User: The target is acyl carrier protein from Flavobacteriaceae: MKEQLIAIVKEALELENENVSLTDHLSSYESWDSLGRLSLMALIDESFDIQLSDEEFNSFETIEDLHKALVAKKQ

The starting nanobody, numbered sequentially along its chain, is: QVQLQESGGGLVQAGGSLRLSCVASGRGSIAVLRVWFRQAPGKERKFVAAILGRYTSYAESVKGRFTISRDNAKNTVHLQMNSLKPEDTAVYYCHSREFFSGEHYWGKGTQVTVSS

In silico complex, binder last:
Amino acid sequence: MKEQLIAIVKEALELENENVSLTDHLSSYESWDSLGRLSLMALIDESFDIQLSDEEFNSFETIEDLHKALVAKKQ
Amino acid sequence: QVQLQESGGGLVQAGGSLRLSCVASGRGSIAVLRVWFRQAPGKERKFVAAILGRYTSYAESVKGRFTISRDNAKNTVHLQMNSLKPEDTAVYYCHSREFFSGEHYWGKGTQVTVSS
Repeated sequence: MKEQLIAIVKEALELENENVSLTDHLSSYESWDSLGRLSLMALIDESFDIQLSDEEFNSFETIEDLHKALVAKKQ
Repeated sequence: QVQLQESGGGLVQAGGSLRLSCVASGRGSIAVLRVWFRQAPGKERKFVAAILGRYTSYAESVKGRFTISRDNAKNTVHLQMNSLKPEDTAVYYCHSREFFSGEHYWGKGTQVTVSS
């Protein structure tokens, strides 16, 4: 899950040529705007069959926060 | 190859409505992001609305007035524009991004002119 999530984040936020860590803050990316957030939510839905609410999604500061939420929902 | 073609632009009075369409020739994939941008003369191209799967997003300046929708059977995306204002005057561009393939496509644009 971690590696697939990192790939999805890189794709949605156009970070293919950058090092991406679970501890990175999402708001530090210039691509973290309404379009980037929409892309990420849609790719998570498609890849993991998990539908995050807008409230949940906006609460995440790091990629690790997102990963923990996905793990919790797949139990 | 995928080609995008916009239609539905024109001249309309303030308070009026227009419906833009963007037809993609060829195939779609499950991860095809469709976006409307607009560009007024002398200004940068700006985001208007996007749709991907069940998810939509809008620029604050159009929220509540514009609605993006998709007809998968016709491979077409629509932008319903209501309560039009003179500041909505621009060339509207359809954009498509296919995730993981790296493919990006742009239409040639359609002019929308809103008179006061």

Model: All structures and outcomes here are computed predictions, with no experiment to confirm them.

User: Tell me if the binder mutations A50D and L52I compromise binding.

Model: Yes, severely, the prediction says. In CDR2, A50 grazes target L35 and L38, while L52 packs against target L38 and A42. The variant has no reliable pose. A charge beside those leucines may be costly, though either mutation could be responsible.

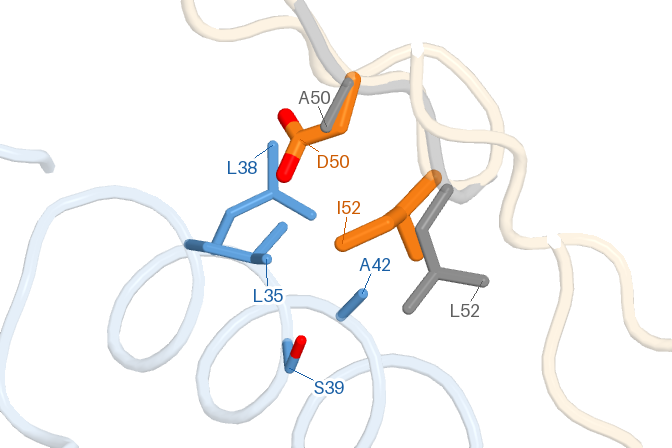
L52I and A50D, overlaid on the earlier pose near L35, L38 and A42, with old side chains gray, new ones orange and target residues blue. In every panel, a dashed line is a polar contact in that particular model; some don't hold up in repeat predictions, and the text doesn't count them.

User: Give a verdict on I30V with L52G: tighter, looser, or the same?

Model: Looser, as modelled. V30 in CDR1 only brushes target E46, and glycine gives up L52's packing on target L38 and A42. Binder Y55 also loses its hydrogen bond to target D45, which new contacts nearby apparently cannot offset.

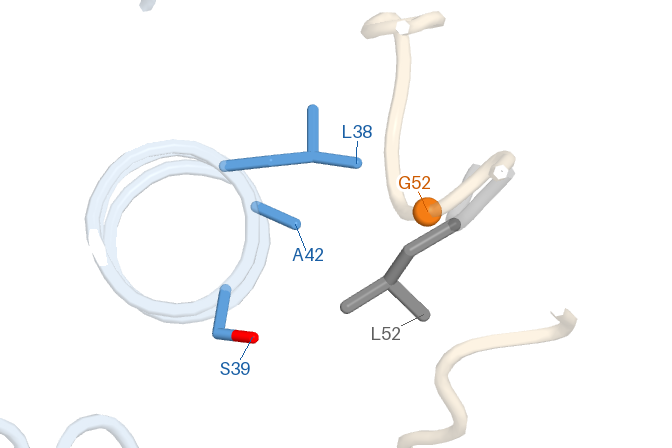
L52G beside target L38, S39 and A42.

User: How would binding shift with R54A and Y55Q?

Model: It would likely weaken. R54 forms a salt bridge with target D45, while Y55 hydrogen-bonds to it and lies against target L38, M41 and A42. With both the charge and the ring gone, no clear pose emerges.

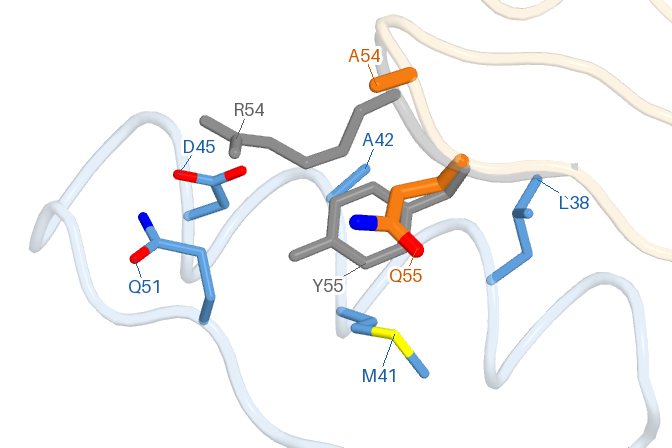
Y55Q and R54A near target M41, D45 and Q51.

User: Is R54Y with F100V likely to strengthen binding?

Model: No, it probably weakens it. Tyrosine cannot keep the salt bridge to target D45. In CDR3, valine loses F100's packing and backbone hydrogen bond with target E11, and binder R97's bridge to E11 goes too.

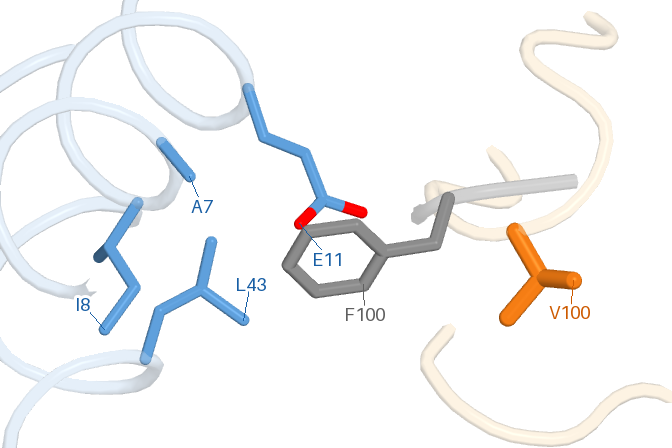
F100V near target I8, E11 and L43.

User: Should L33F with Y55P be avoided?

Model: Yes, predicted binding drops sharply, and the pose becomes uncertain. L33 in CDR1 rests on target L35, where phenylalanine may be too bulky. Proline removes Y55's ring and could distort CDR2.

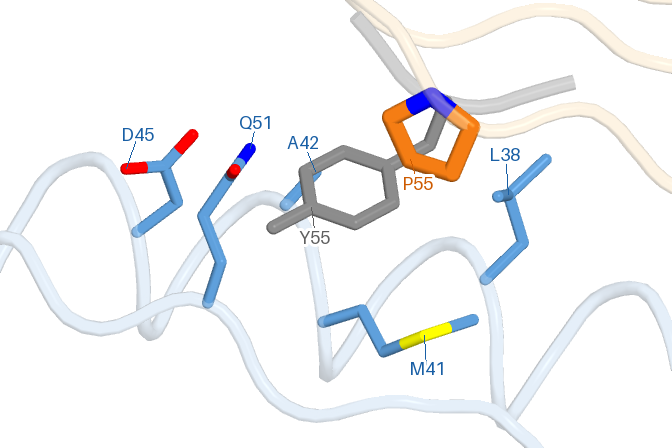
Y55P near target L38, M41 and D45.

User: True or false: A50I with F99M makes a weaker binder.

Model: True, it is predicted to be far weaker. F99 in CDR3 packs on target E11, S39 and L43, and isoleucine adds bulk near target L35 and L38. With no dependable pose, the contacts cannot show which change matters.

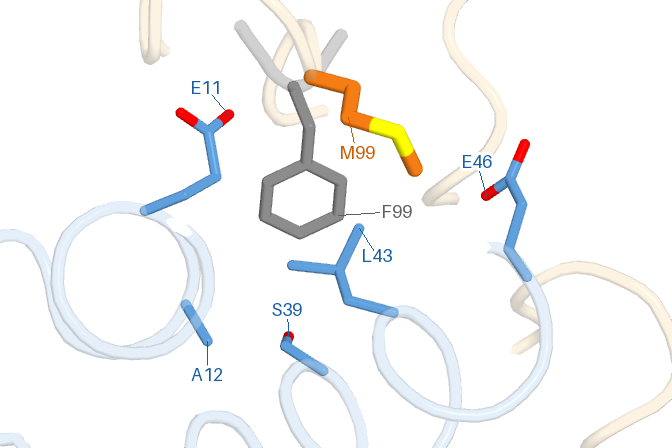
F99M near target E11, S39 and L43.

User: Tell me if A50F with L52I compromises binding.

Model: Yes, heavily, and the prediction finds no convincing pose. A ring may not fit beside target L35 and L38, but isoleucine could also disturb L52's packing on target L38 and A42.

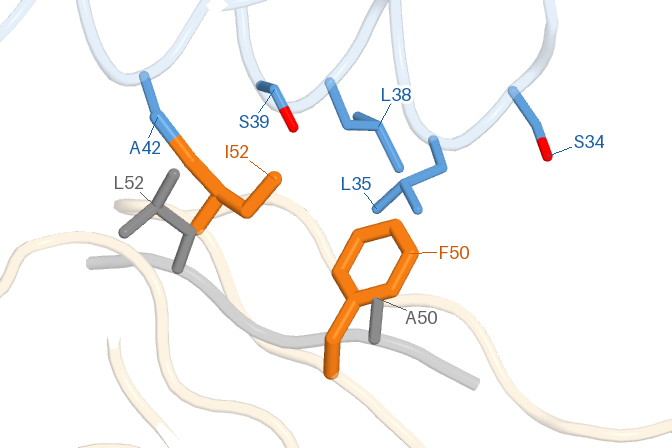
L52I and A50F near target L35, L38 and A42.

User: What is the verdict on Y55F with F99V?

Model: Much looser, as computed, with no settled pose. Phenylalanine lacks Y55's hydroxyl, the likely hydrogen-bond partner of target D45, and valine may be too short to reach target L43 as F99 does.

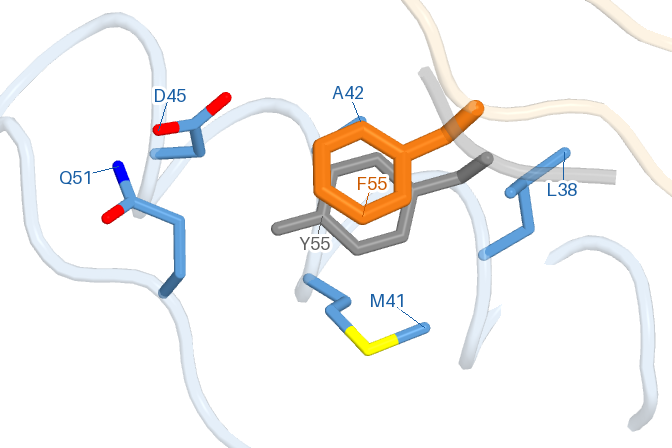
Y55F near target M41, A42 and D45.

User: How would binding shift with L52Y and S57F?

Model: It would likely weaken. Y52 hydrogen-bonds to target E46, and F57 extends serine's contact with target L38 to S34. However, binder positions 52 and 55 both lose L38, so the larger rings may disrupt the fit.

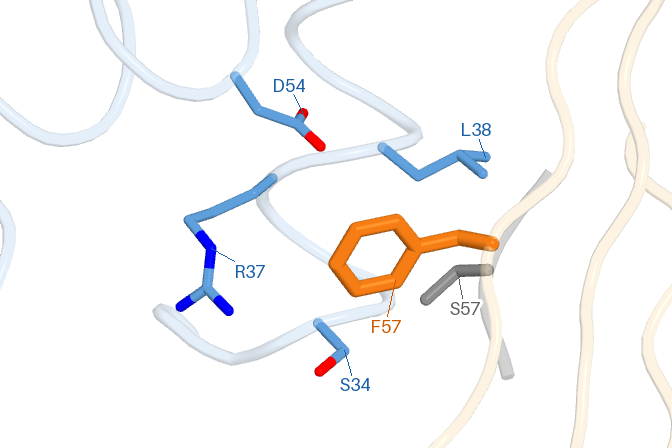
S57F near target S34, R37 and L38.

User: Is R54K with T56V likely to strengthen binding?

Model: No, it is probably neutral. Lysine keeps the salt bridge to target D45 while losing arginine's contact with target Q51, suggesting that charge matters most. Position 56 skims target L38 either way. The starting design remains the running best.

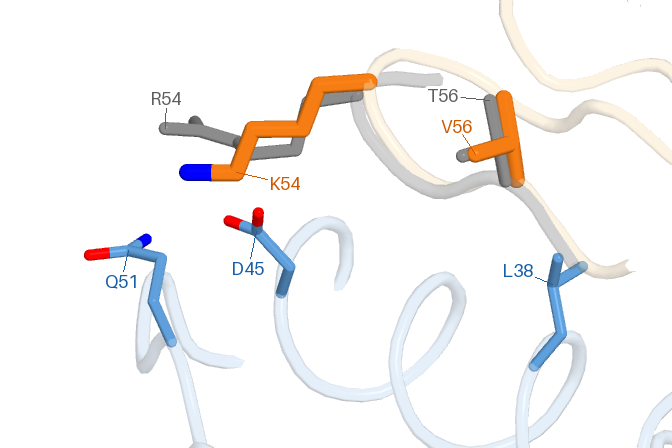
R54K and T56V near target L38, D45 and Q51.

User: Should F99M with H104R be avoided?

Model: No, it boosts predicted binding, and this variant becomes the running best. In CDR3, H104 hardly reaches target E14, whereas arginine forms salt bridges with target E14 and E16, suiting that acidic stretch. M99 retains target E11 and L43, and binder F100 gains L43. Methionine's tolerance here suggests A50I caused the earlier loss.

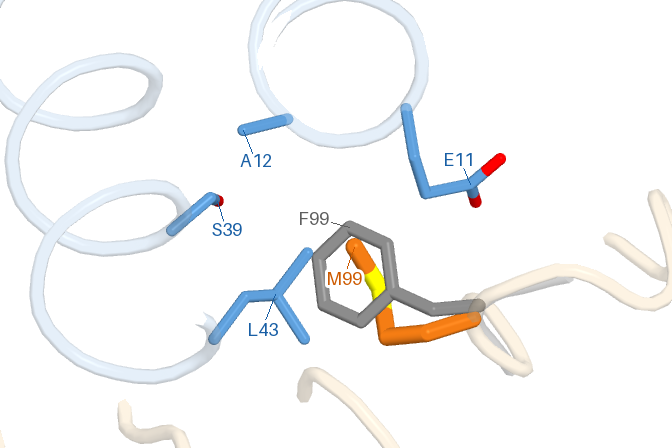
F99M near target E11, A12 and L43.

User: True or false: adding I30R and A31I makes a weaker binder.

Model: False, it is predicted to be stronger, and both are carried forward. Neither CDR1 position had a lasting contact. Now R30 forms a salt bridge with target E46 and I31 packs against it, plausibly complementing both its charge and its carbon chain.

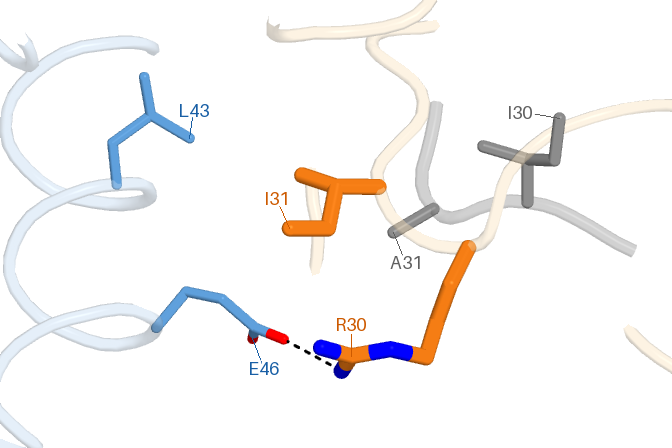
A31I and I30R near target L43 and E46.

User: Tell me if G53L with S57T compromises binding.

Model: It doesn't; modelled binding strengthens, and both join the running best. Leucine packs on target A42 and E46, where glycine made no stable contact. Threonine trades serine's hydrogen bond to the target S34 backbone for packing on S34, and keeps target L38. The added nonpolar contact probably helps, though the credit cannot be divided.

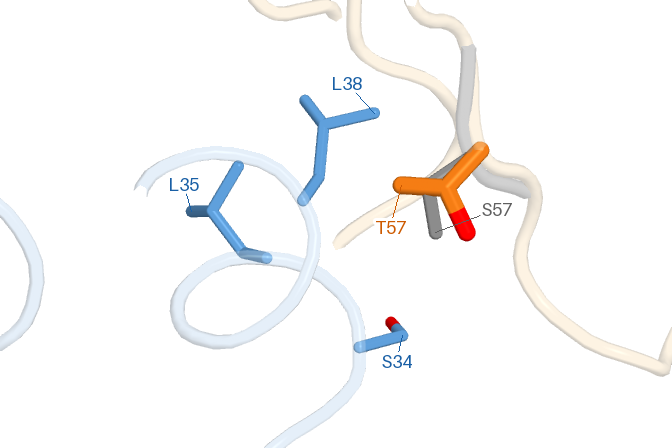
S57T beside target S34, L35 and L38.

User: Give a verdict on T57D with R97N.

Model: Looser, by prediction. D57 hydrogen-bonds to target S34 but leaves target L38. R97 has salt bridges to target E11 and E14 and a hydrogen bond to the E11 backbone, all lost with the short, neutral asparagine.

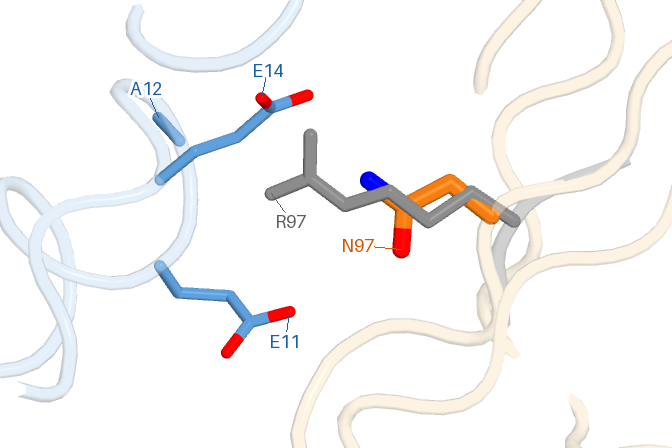
R97N near target E11, A12 and E14.

User: How would binding shift with I31R and R97K?

Model: It would likely weaken. R31 adds a salt bridge to target E46, and K97 preserves the polar contacts with target E11 and E14, losing only packing on E14. The contacts do not readily explain the drop.

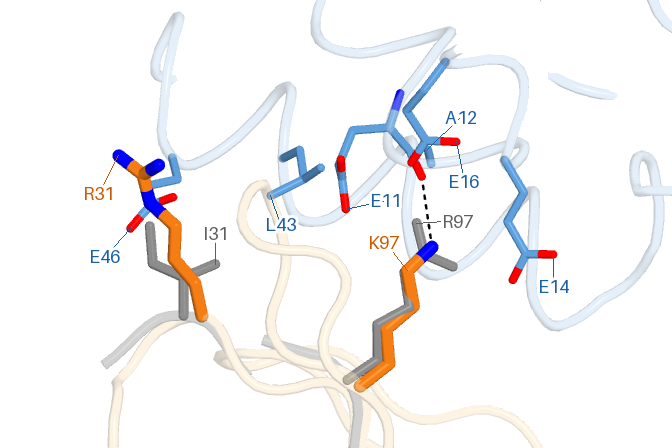
R97K and I31R near target E11, E14 and E46.

User: Is A50V with R97K likely to strengthen binding?

Model: No, it probably weakens it greatly. K97 again keeps its salt bridges, and V50 now presses on target L35 and L38. The previous variant also has R97K and falls less, which hints at crowding at position 50, where every replacement tried is larger than alanine.

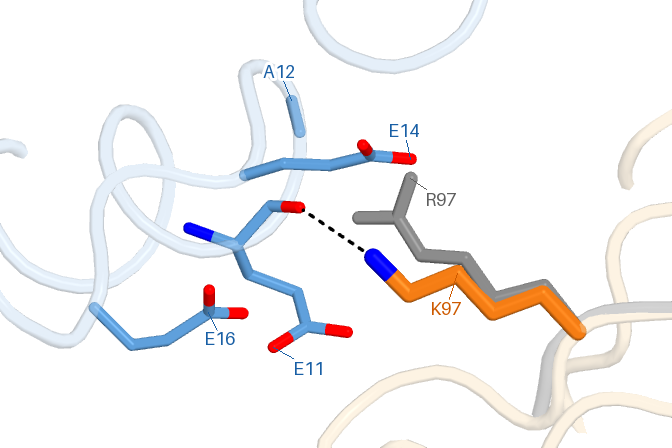
R97K near target E11, E14 and E16.

User: Should R54S with F100L be avoided?

Model: Yes, computed binding drops. Serine gives up the salt bridge to target D45. L100 retains the backbone hydrogen bond to target E11 but loses the ring's packing on target E11 and L43.

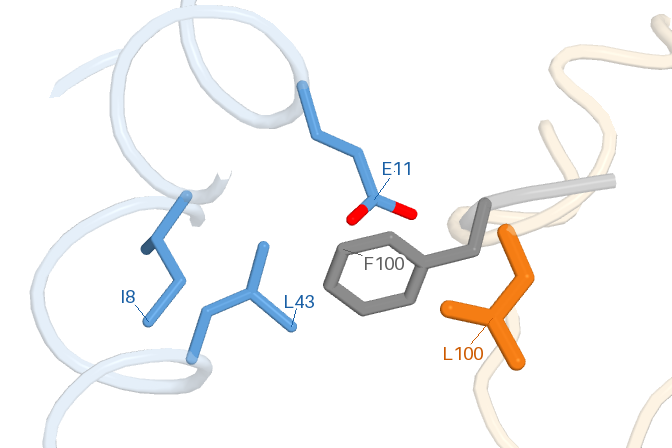
F100L near target I8, E11 and L43.

User: True or false: G28L with M99F makes a weaker binder.

Model: False; predicted binding barely shifts, and the running best stands. Position 28 in CDR1 has no consistent contact either way. F99 regains target S39 while binder F100 loses target L43. This near tie suggests H104R supplied the earlier gain.

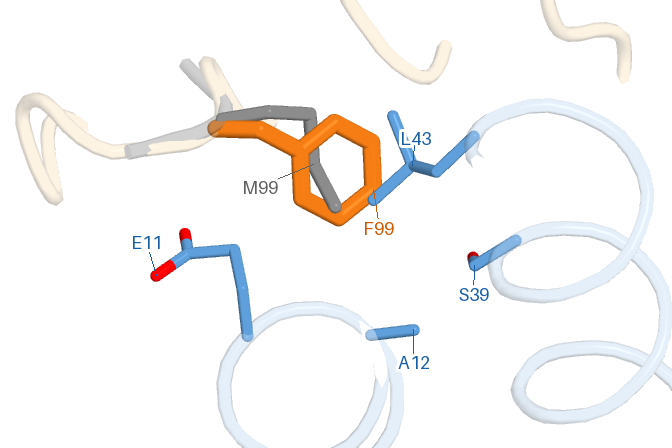
M99F near target E11, S39 and L43.

User: Which design is best overall, and what does this target want?

Model: The best carries I30R, A31I, G53L, S57T, F99M and H104R, with a confident modelled interface and far better predicted binding than the start: QVQLQESGGGLVQAGGSLRLSCVASGRGSRIVLRVWFRQAPGKERKFVAAILLRYTTYAESVKGRFTISRDNAKNTVHLQMNSLKPEDTAVYYCHSREMFSGERYWGKGTQVTVSS

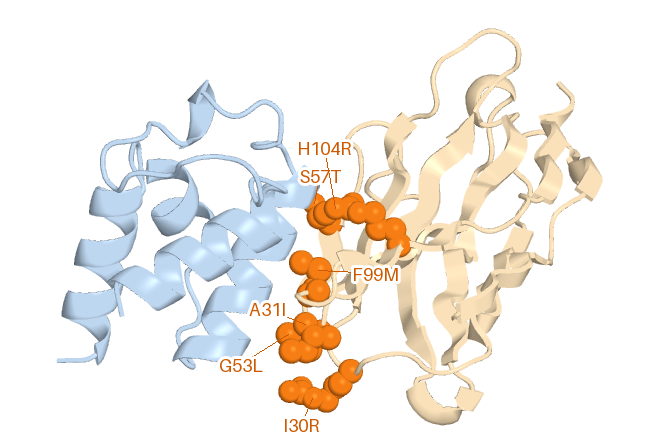
The final complex, with the target pale blue, the binder pale orange and side chains that differ from the start as orange spheres.

The predictions favor positive charges facing the target's acidic residues: binder R30 at E46, arginine or lysine at 54 against D45, R97 at E11 and E14, and R104 at E14.

They also favor close packing along the target's helical surface from S34 to E46, through binder I31, L33, L52, L53, T57 and Y55, which also hydrogen-bonds to target D45. Against target E11 and L43, methionine or phenylalanine suits binder position 99, and phenylalanine suits 100.

They disfavor enlarging binder A50, replacing L52, Y55, R97 or F100, and removing the charge at 54, although each of these was tried only alongside another mutation.